Mutating a minibinder against a CopG family protein

The target is a ribbon-helix-helix protein of the CopG family from Selenomonadaceae, possibly one domain of it: MERFTFRMSYAEKERLEKMAASNNKNLSAFVRELLFADGSIQNKIDFYANINQKIEALQKQGLITNQIIYQLLVKTIGTTDAENIIEQIEKYVTEQ

The starting design is a three-helix minibinder of 79 residues: MSLEEAIERLEEVNKKIQELPITPDSSLSENIEMLKLILEEIRLQAIVFGGPKQNKISAAIYEILSKVLEKLEEKKASQ

In silico complex, binder last:
Amino acid sequence: MERFTFRMSYAEKERLEKMAASNNKNLSAFVRELLFADGSIQNKIDFYANINQKIEALQKQGLITNQIIYQLLVKTIGTTDAENIIEQIEKYVTEQ
Amino acid sequence: MSLEEAIERLEEVNKKIQELPITPDSSLSENIEMLKLILEEIRLQAIVFGGPKQNKISAAIYEILSKVLEKLEEKKASQ
């Protein structure tokens, strides 16, 4: 078996060791799998891209929900009471 | 509940919120359902995105809107 060596920072090595242990692999086997397994690196990129995409969508939805909250309050308890509720929330958020 | 479970549930709740429009013709029951979905969204967002300060803010908003929900359910029960 041929040897290949390369340099990395202590932090990079420690991170790789933790990842390898989490996958029940020694460091060498884990690194080989990352580099040479068909589609392995792309599969991990796709996984993290999917998670990030979900998180971004969920953050955008939070902004839309704020608009929906106001409309719902106006319809159900009337404009005056709705504005009082929103003002109460805004004051609490600001005073934090 | 795990972070992954919270993300999946939050996606489901957000989808239901988008599919249940508030219109001039929406019923009291539909408005109550929407408010329940919004409360669940606030709870789940605190799990997915929250920290100590943000969780206090989210809890206060949850309590305020929960009181609104109680009033709406009393109104429905009196119909």

The site is a largely helical stretch of the target, from I51 to Q96, that mixes hydrophobic and polar side chains. All structures and binding effects here come from computation, not measurement. Every mutation is in the binder, and each trial is compared with the template, the best design so far.

Trial 1. I7D puts a charge in helix 1, and V68M lengthens a side chain in helix 3. The starting design cannot be placed reliably on the target, so neither old residue has known partners. With the template as the baseline, the pair lowers predicted affinity. The variant's placement is also uncertain, so contacts offer no explanation.

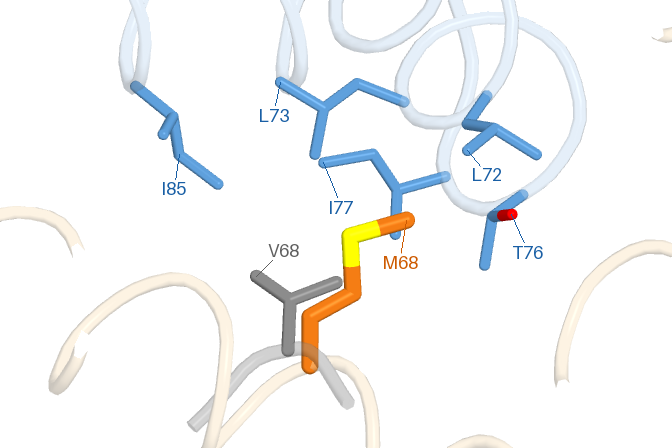
V68M near target L72, L73, T76, I77 and I85, with the old side chain gray, the new one orange and target residues blue, as in all close-ups. Each close-up shows one of several predicted models, with close polar atoms joined by dashes; the text goes by what most predictions agree on, which may be fewer bonds.

Trial 2. N14V in helix 1, S26D in the following loop, and N31F and I38V in helix 2 again replace residues of unknown role. With these mutations, the binder is expected to bind less tightly. No dependable binding mode emerges to show why.

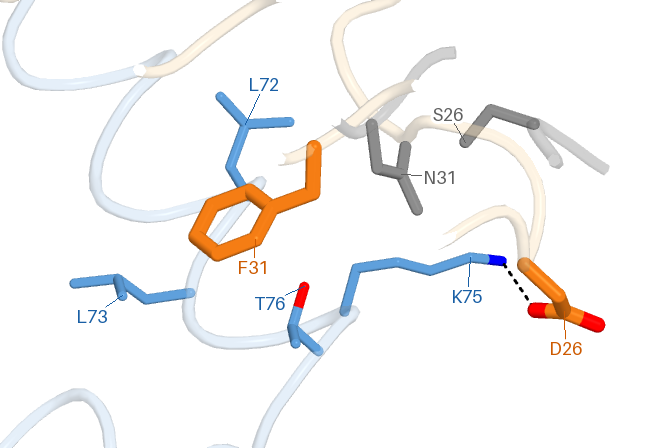
N31F and S26D with target L72, L73, K75 and T76.

Trial 3. S26A removes a loop hydroxyl, and L72F adds an aromatic ring to helix 3, both at positions without established contacts. As a result, predicted affinity decreases. The complex remains too uncertain to interpret.

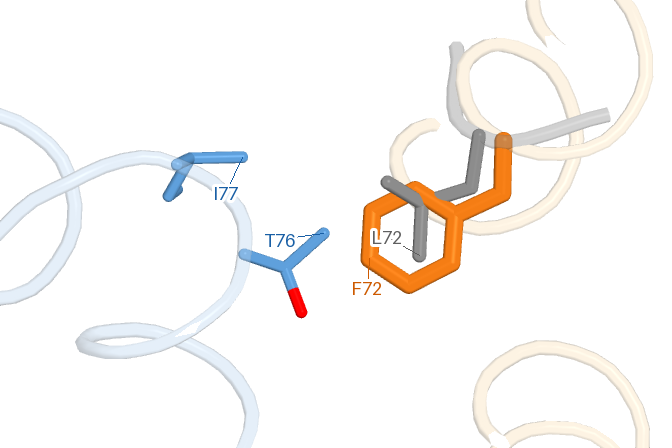
L72F beside target T76 and I77.

Trial 4. E11R reverses a charge in helix 1, F49I removes a ring from helix 2, and A60S and I61F alter helix 3. The old residues' partners are still undefined. The set is computed to be unfavorable for binding. It yields no trustworthy contacts, and the starting design remains the template.

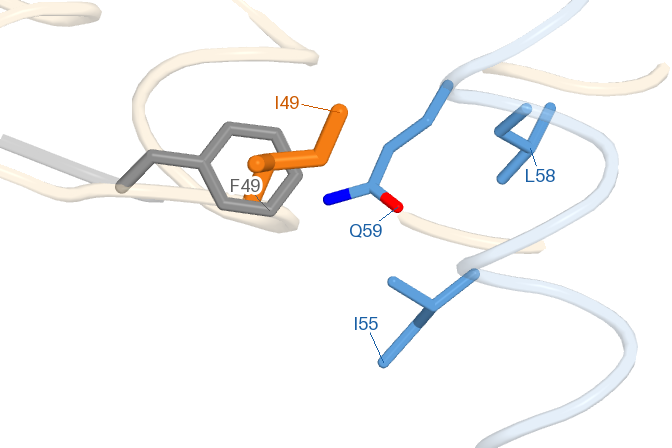
F49I with target I55, L58 and Q59.

Trial 5. N14F in helix 1, N31D and E41Q in helix 2, and K56R in helix 3 act on the same unplaced design. The variant's predicted affinity increases, and it becomes the template. A defined interface appears. F14 rests against target Q61 and I64, while D31 forms a salt bridge with target K75 and lies against target L72 and T76. Q41 hydrogen-bonds to target T65, and R56 grazes target Y92 and Q96. A ring supplying nonpolar surface and polar groups finding partners plausibly fix the orientation together, though their shares cannot be separated.

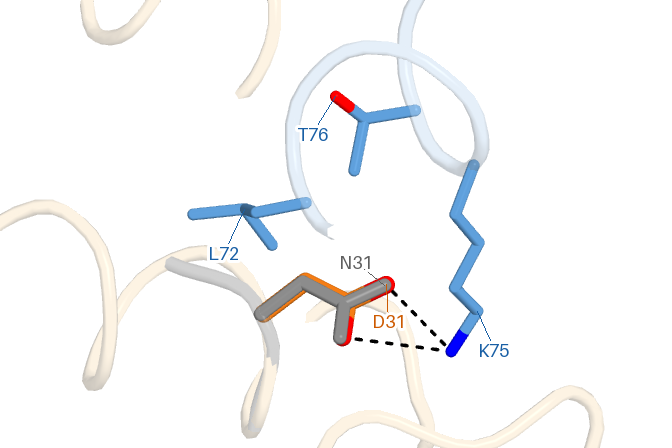
N31D with target L72, K75 and T76.

Trial 6. F14H changes the helix 1 ring lying against target Q61 and I64, and R56K changes the helix 3 residue grazing target Y92 and Q96. This variant is predicted to be a weaker binder than the template. H14 hydrogen-bonds to target Q61 but loses target I64, K56 keeps the light contacts, and binder E11 reaches target K54. The new hydrogen bond may not repay the lost hydrophobic contact.

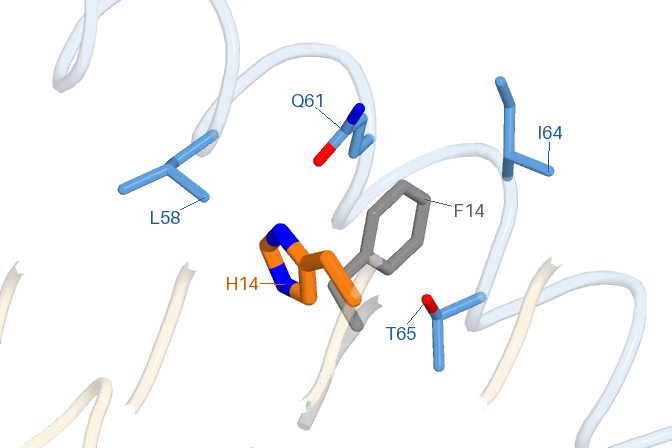
F14H with target L58, Q61, I64 and T65.

Trial 7. D31W and F49S both lie in helix 2. D31 holds the salt bridge to target K75, and F49 covers target I55, L58 and Q59. Relative to the template, the pair lowers predicted affinity sharply. The binder no longer has a reliable position, probably because removing a charge pair and a hydrophobic contact loosens both ends of the helix.

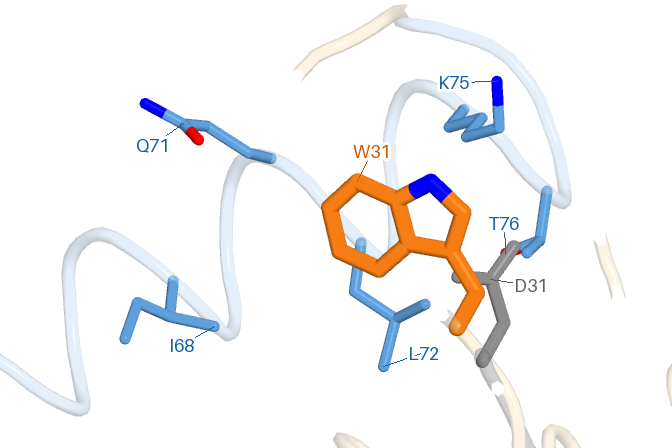
D31W with target I68, Q71, L72, K75 and T76.

Trial 8. L10Y replaces a helix 1 residue touching target L58, and K75R replaces a helix 3 residue with no stable partner. With both, the binder is expected to bind more tightly, and they are carried forward. Y10 keeps the contact and hydrogen-bonds to the backbone of target L58, while R75 bonds to the backbone of target T76. Binder E11 also meets target L58, and R56 bonds to target Q96. Both new side chains seem suited to reaching exposed backbone groups.

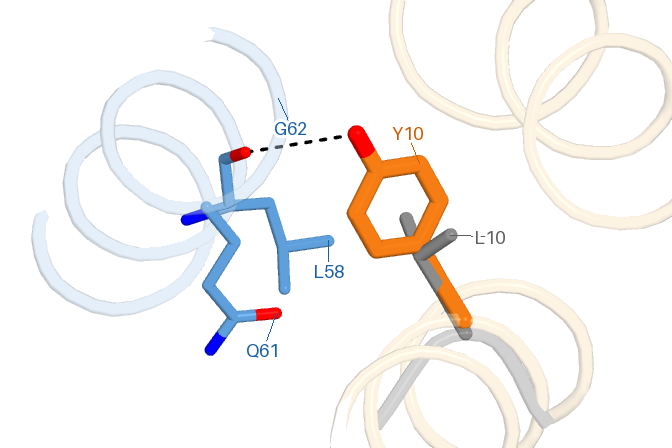
L10Y with target L58, Q61 and G62, the old binder laid onto the new pose.

Trial 9. F14L and I17V shrink helix 1 residues, the first lying against target Q61 and I64, the second brushing target T65 and I68. L35E charges a helix 2 residue touching target L72, and K53H replaces a helix 3 residue bonded to the backbone of target Q96. As a result, predicted affinity decreases. V17 sits against target I68 and E35 still meets target L72, but L14 trades target I64 for G62 and H53 has no partner. Binder I7 shifts from target L58 to I55, and Y10 loses its backbone bond. The lost bonds, or a charge beside leucine, could each contribute.

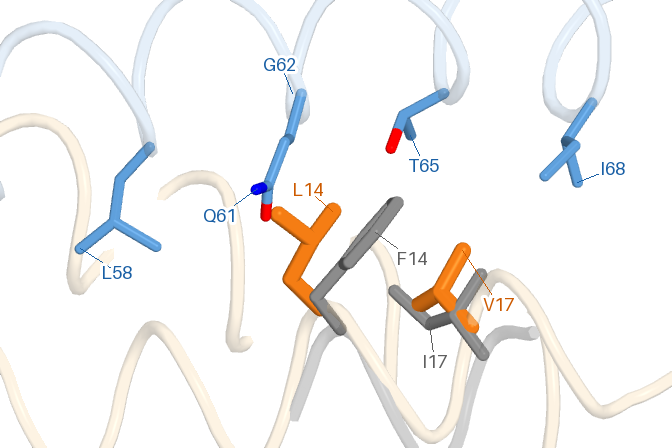
F14L and I17V with target L58, Q61, G62, T65 and I68, the old binder laid onto the new pose.

Trial 10. In helix 1, E4T changes a residue with no lasting contact, and F14L removes the ring from target Q61 and I64. The pair is computed to be unfavorable for binding. T4 just reaches target F47, and L14 touches target L58 and Q61 but not I64. Y10 again loses its bond, binder I7 leaves target L58, and binder M34 leaves target L72. The ring may help seat the whole helix.

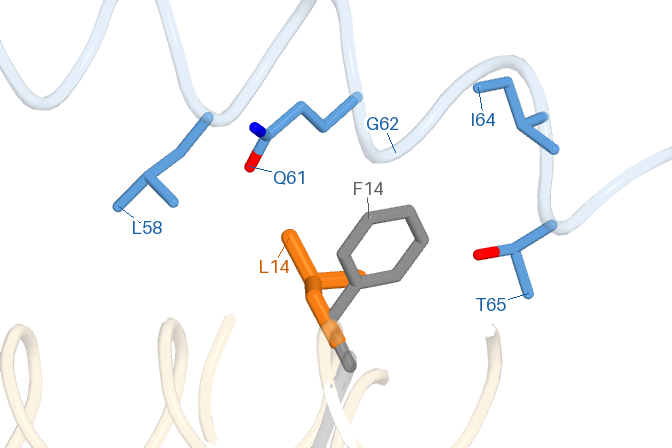
F14L with target L58, Q61, G62, I64 and T65.

Trial 11. Q18R in helix 1 and P21G in the adjoining loop replace residues that do not consistently touch the target. The variant's predicted affinity increases, making it the template. R18 only skims target I64, G21 has no partner, and binder T23 loses a backbone hydrogen bond to target K75. A more flexible loop might help, but the contacts do not explain the gain.

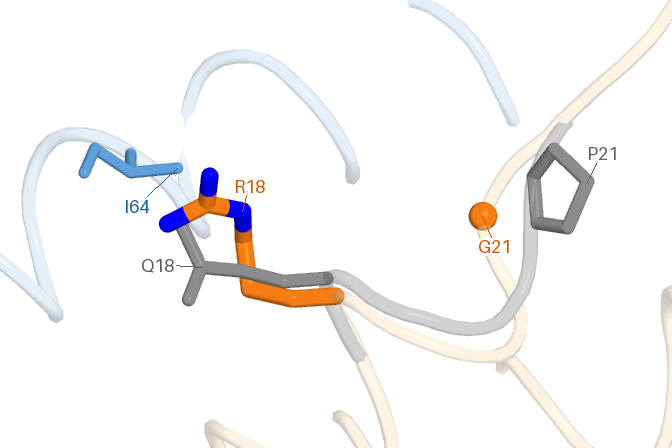
Q18R and P21G with target I64.

Trial 12. R9K and L20G change helix 1 residues without partners. Q45S shortens a helix 2 residue grazing target G62, and I61R replaces a helix 3 residue touching target I89. This variant is predicted to be a stronger binder and becomes the template. K9, G20 and S45 make no steady contact. R61 keeps target I89 and hydrogen-bonds to target N66, and binder I64 also reaches target I89. Binder M34 leaves target I68 and L72, and binder I57 leaves target Q96. Arginine's nonpolar stem and polar tip plausibly suit this mixed surface, although I61R is not tested alone.

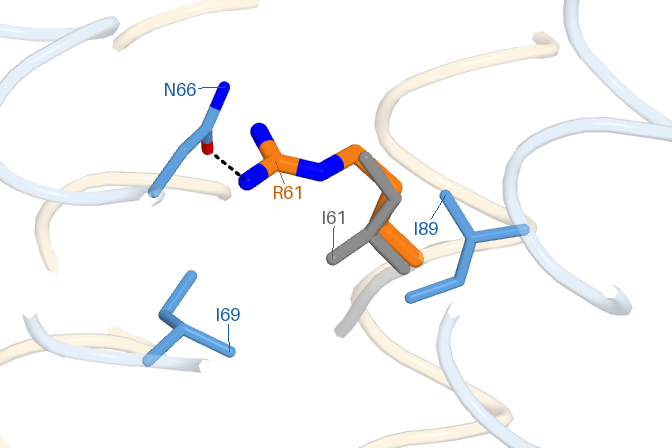
I61R with target N66, I69 and I89.

Trial 13. A46G in helix 2 and N55Q in helix 3 alter residues with no regular target contact. Against the template, the pair raises predicted affinity and is kept. Neither new residue engages the target, so any effect is presumably indirect.

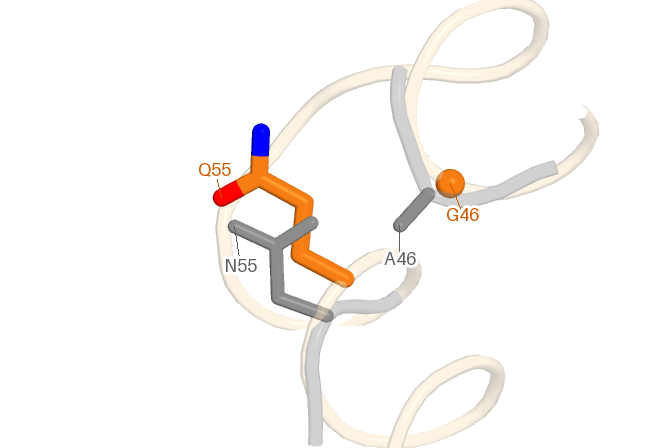
A46G and N55Q, with no target residue close enough to be drawn.

Trial 14. K53G, I64L, L65I and R75H all lie in helix 3. K53 touches target Q96, I64 touches target I85, Q88 and I89, L65 touches target I69 and L73, and R75 bonds to the backbone of target T76. With these mutations, the binder is expected to bind less tightly. G53 and H75 lose their partners, L64 loses target I85, and I65 loses target L73. Binder I38 also leaves target T65, and V68 leaves target I85. Leucine and isoleucine are equal in size, so branching as well as reach may matter here.

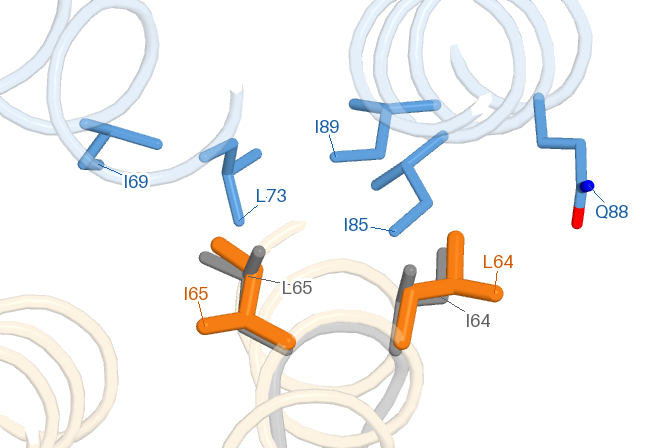
I64L and L65I with target I69, L73, I85, Q88 and I89.

Trial 15. Q41E charges the helix 2 residue hydrogen-bonded to target T65, and R56K shortens the helix 3 residue bonded to target Q96. As a result, predicted affinity decreases. E41 keeps its bond, but K56 merely brushes target Y92 and Q96, and binder E11 loses its salt bridge to target K54. Lysine's shorter reach may be responsible, as may the cost of shielding a glutamate from water.

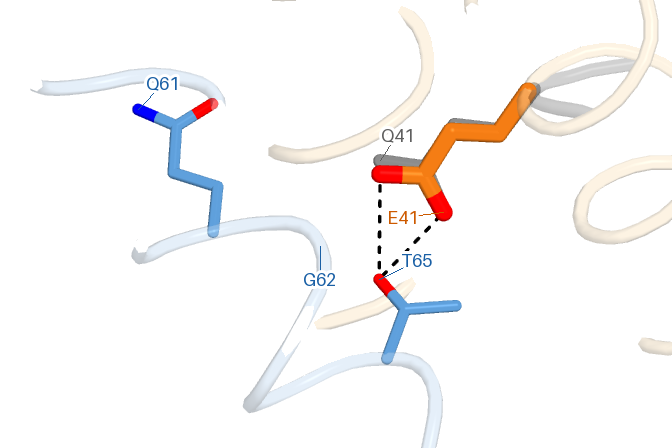
Q41E with target Q61, G62 and T65.

Trial 16. F14L and F49M remove the helix 1 ring on target Q61 and I64 and the helix 2 ring on target I55, L58 and Q59. The pair is computed to be unfavorable for binding. L14 exchanges target I64 for G62, M49 retains only target Q59, and Y10 loses its backbone bond. Binder I7 and V48 move against target I55, apparently without making up for the broad aromatic faces.

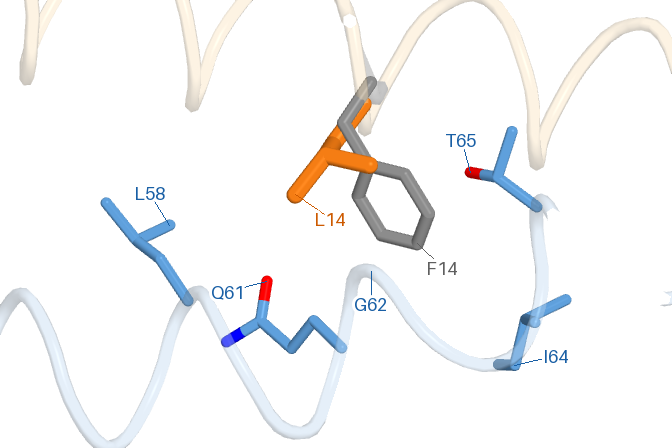
F14L with target L58, Q61, G62, I64 and T65.

Trial 17. I7S and I17Y replace helix 1 residues touching target K54 and L58, and target I68, respectively. I38V trims a helix 2 residue against target T65 and I69, and K53Y replaces the helix 3 residue on target Q96. The variant's predicted affinity falls steeply, and its placement becomes unreliable. Lost nonpolar surface and crowding by the tyrosines are possible causes, but no dependable contacts can confirm either.

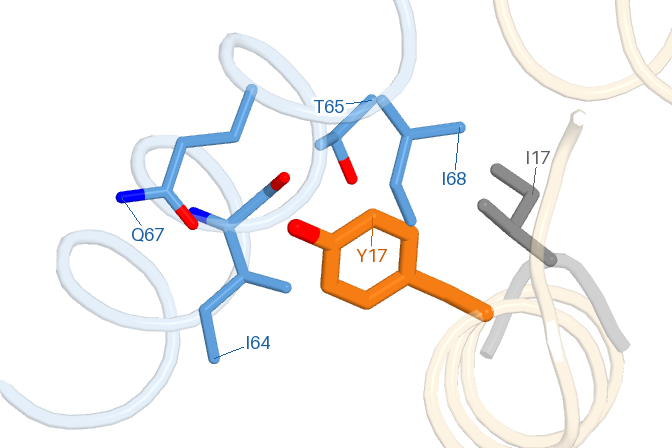
I17Y with target I64, T65, Q67 and I68, the variant laid onto the earlier design's pose.

The best design comes from trial 13 and also carries the mutations of trials 5, 8, 11 and 12. It has a confidently modelled interface and is predicted to bind far better than the start: MSLEEAIEKYEEVFKKIREGGITPDSSLSEDIEMLKLILEQIRLSGIVFGGPKQQRISAARYEILSKVLEKLEERKASQ

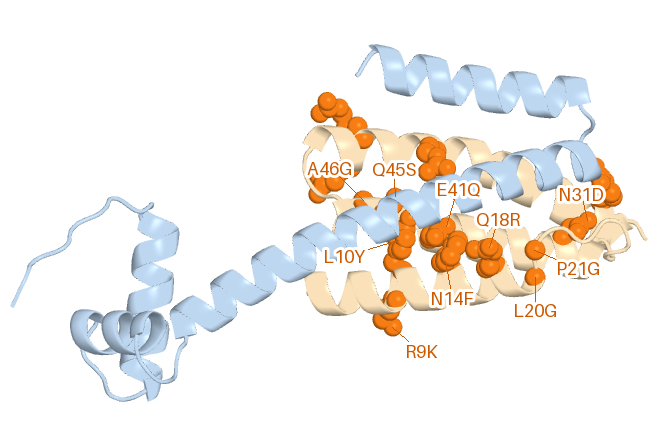
The final complex, with the target pale blue, the binder pale orange and side chains that differ from the start as orange spheres.

The predictions favor hydrophobic contact from all three binder helices, though mutations always come in groups and single-position preferences remain inferences. Aromatic Y10, F14 and F49 cover the target around I55, L58, Q61 and I64. Aliphatic I7, I17, L35 and I38 meet target L58, I68, L72 and I69, respectively. Binder I64, L65 and V68 together cover target I69, L73, I85 and I89.

Polar groups are favored where they reach a partner. Acidic E11 and D31 pair with target K54 and K75, and the binder's loop also bonds to that K75 through T23 and S26. Neutral Q41 bonds to target T65, and the Y10 hydroxyl to the backbone of target L58. Arginines at binder positions 56, 61 and 75 reach target Q96, N66 and the T76 backbone.

The predictions argue against giving up phenylalanine at binder positions 14 and 49, removing the acid at 31, shortening the arginines at 56 and 75, or treating leucine and isoleucine as interchangeable at 64 and 65.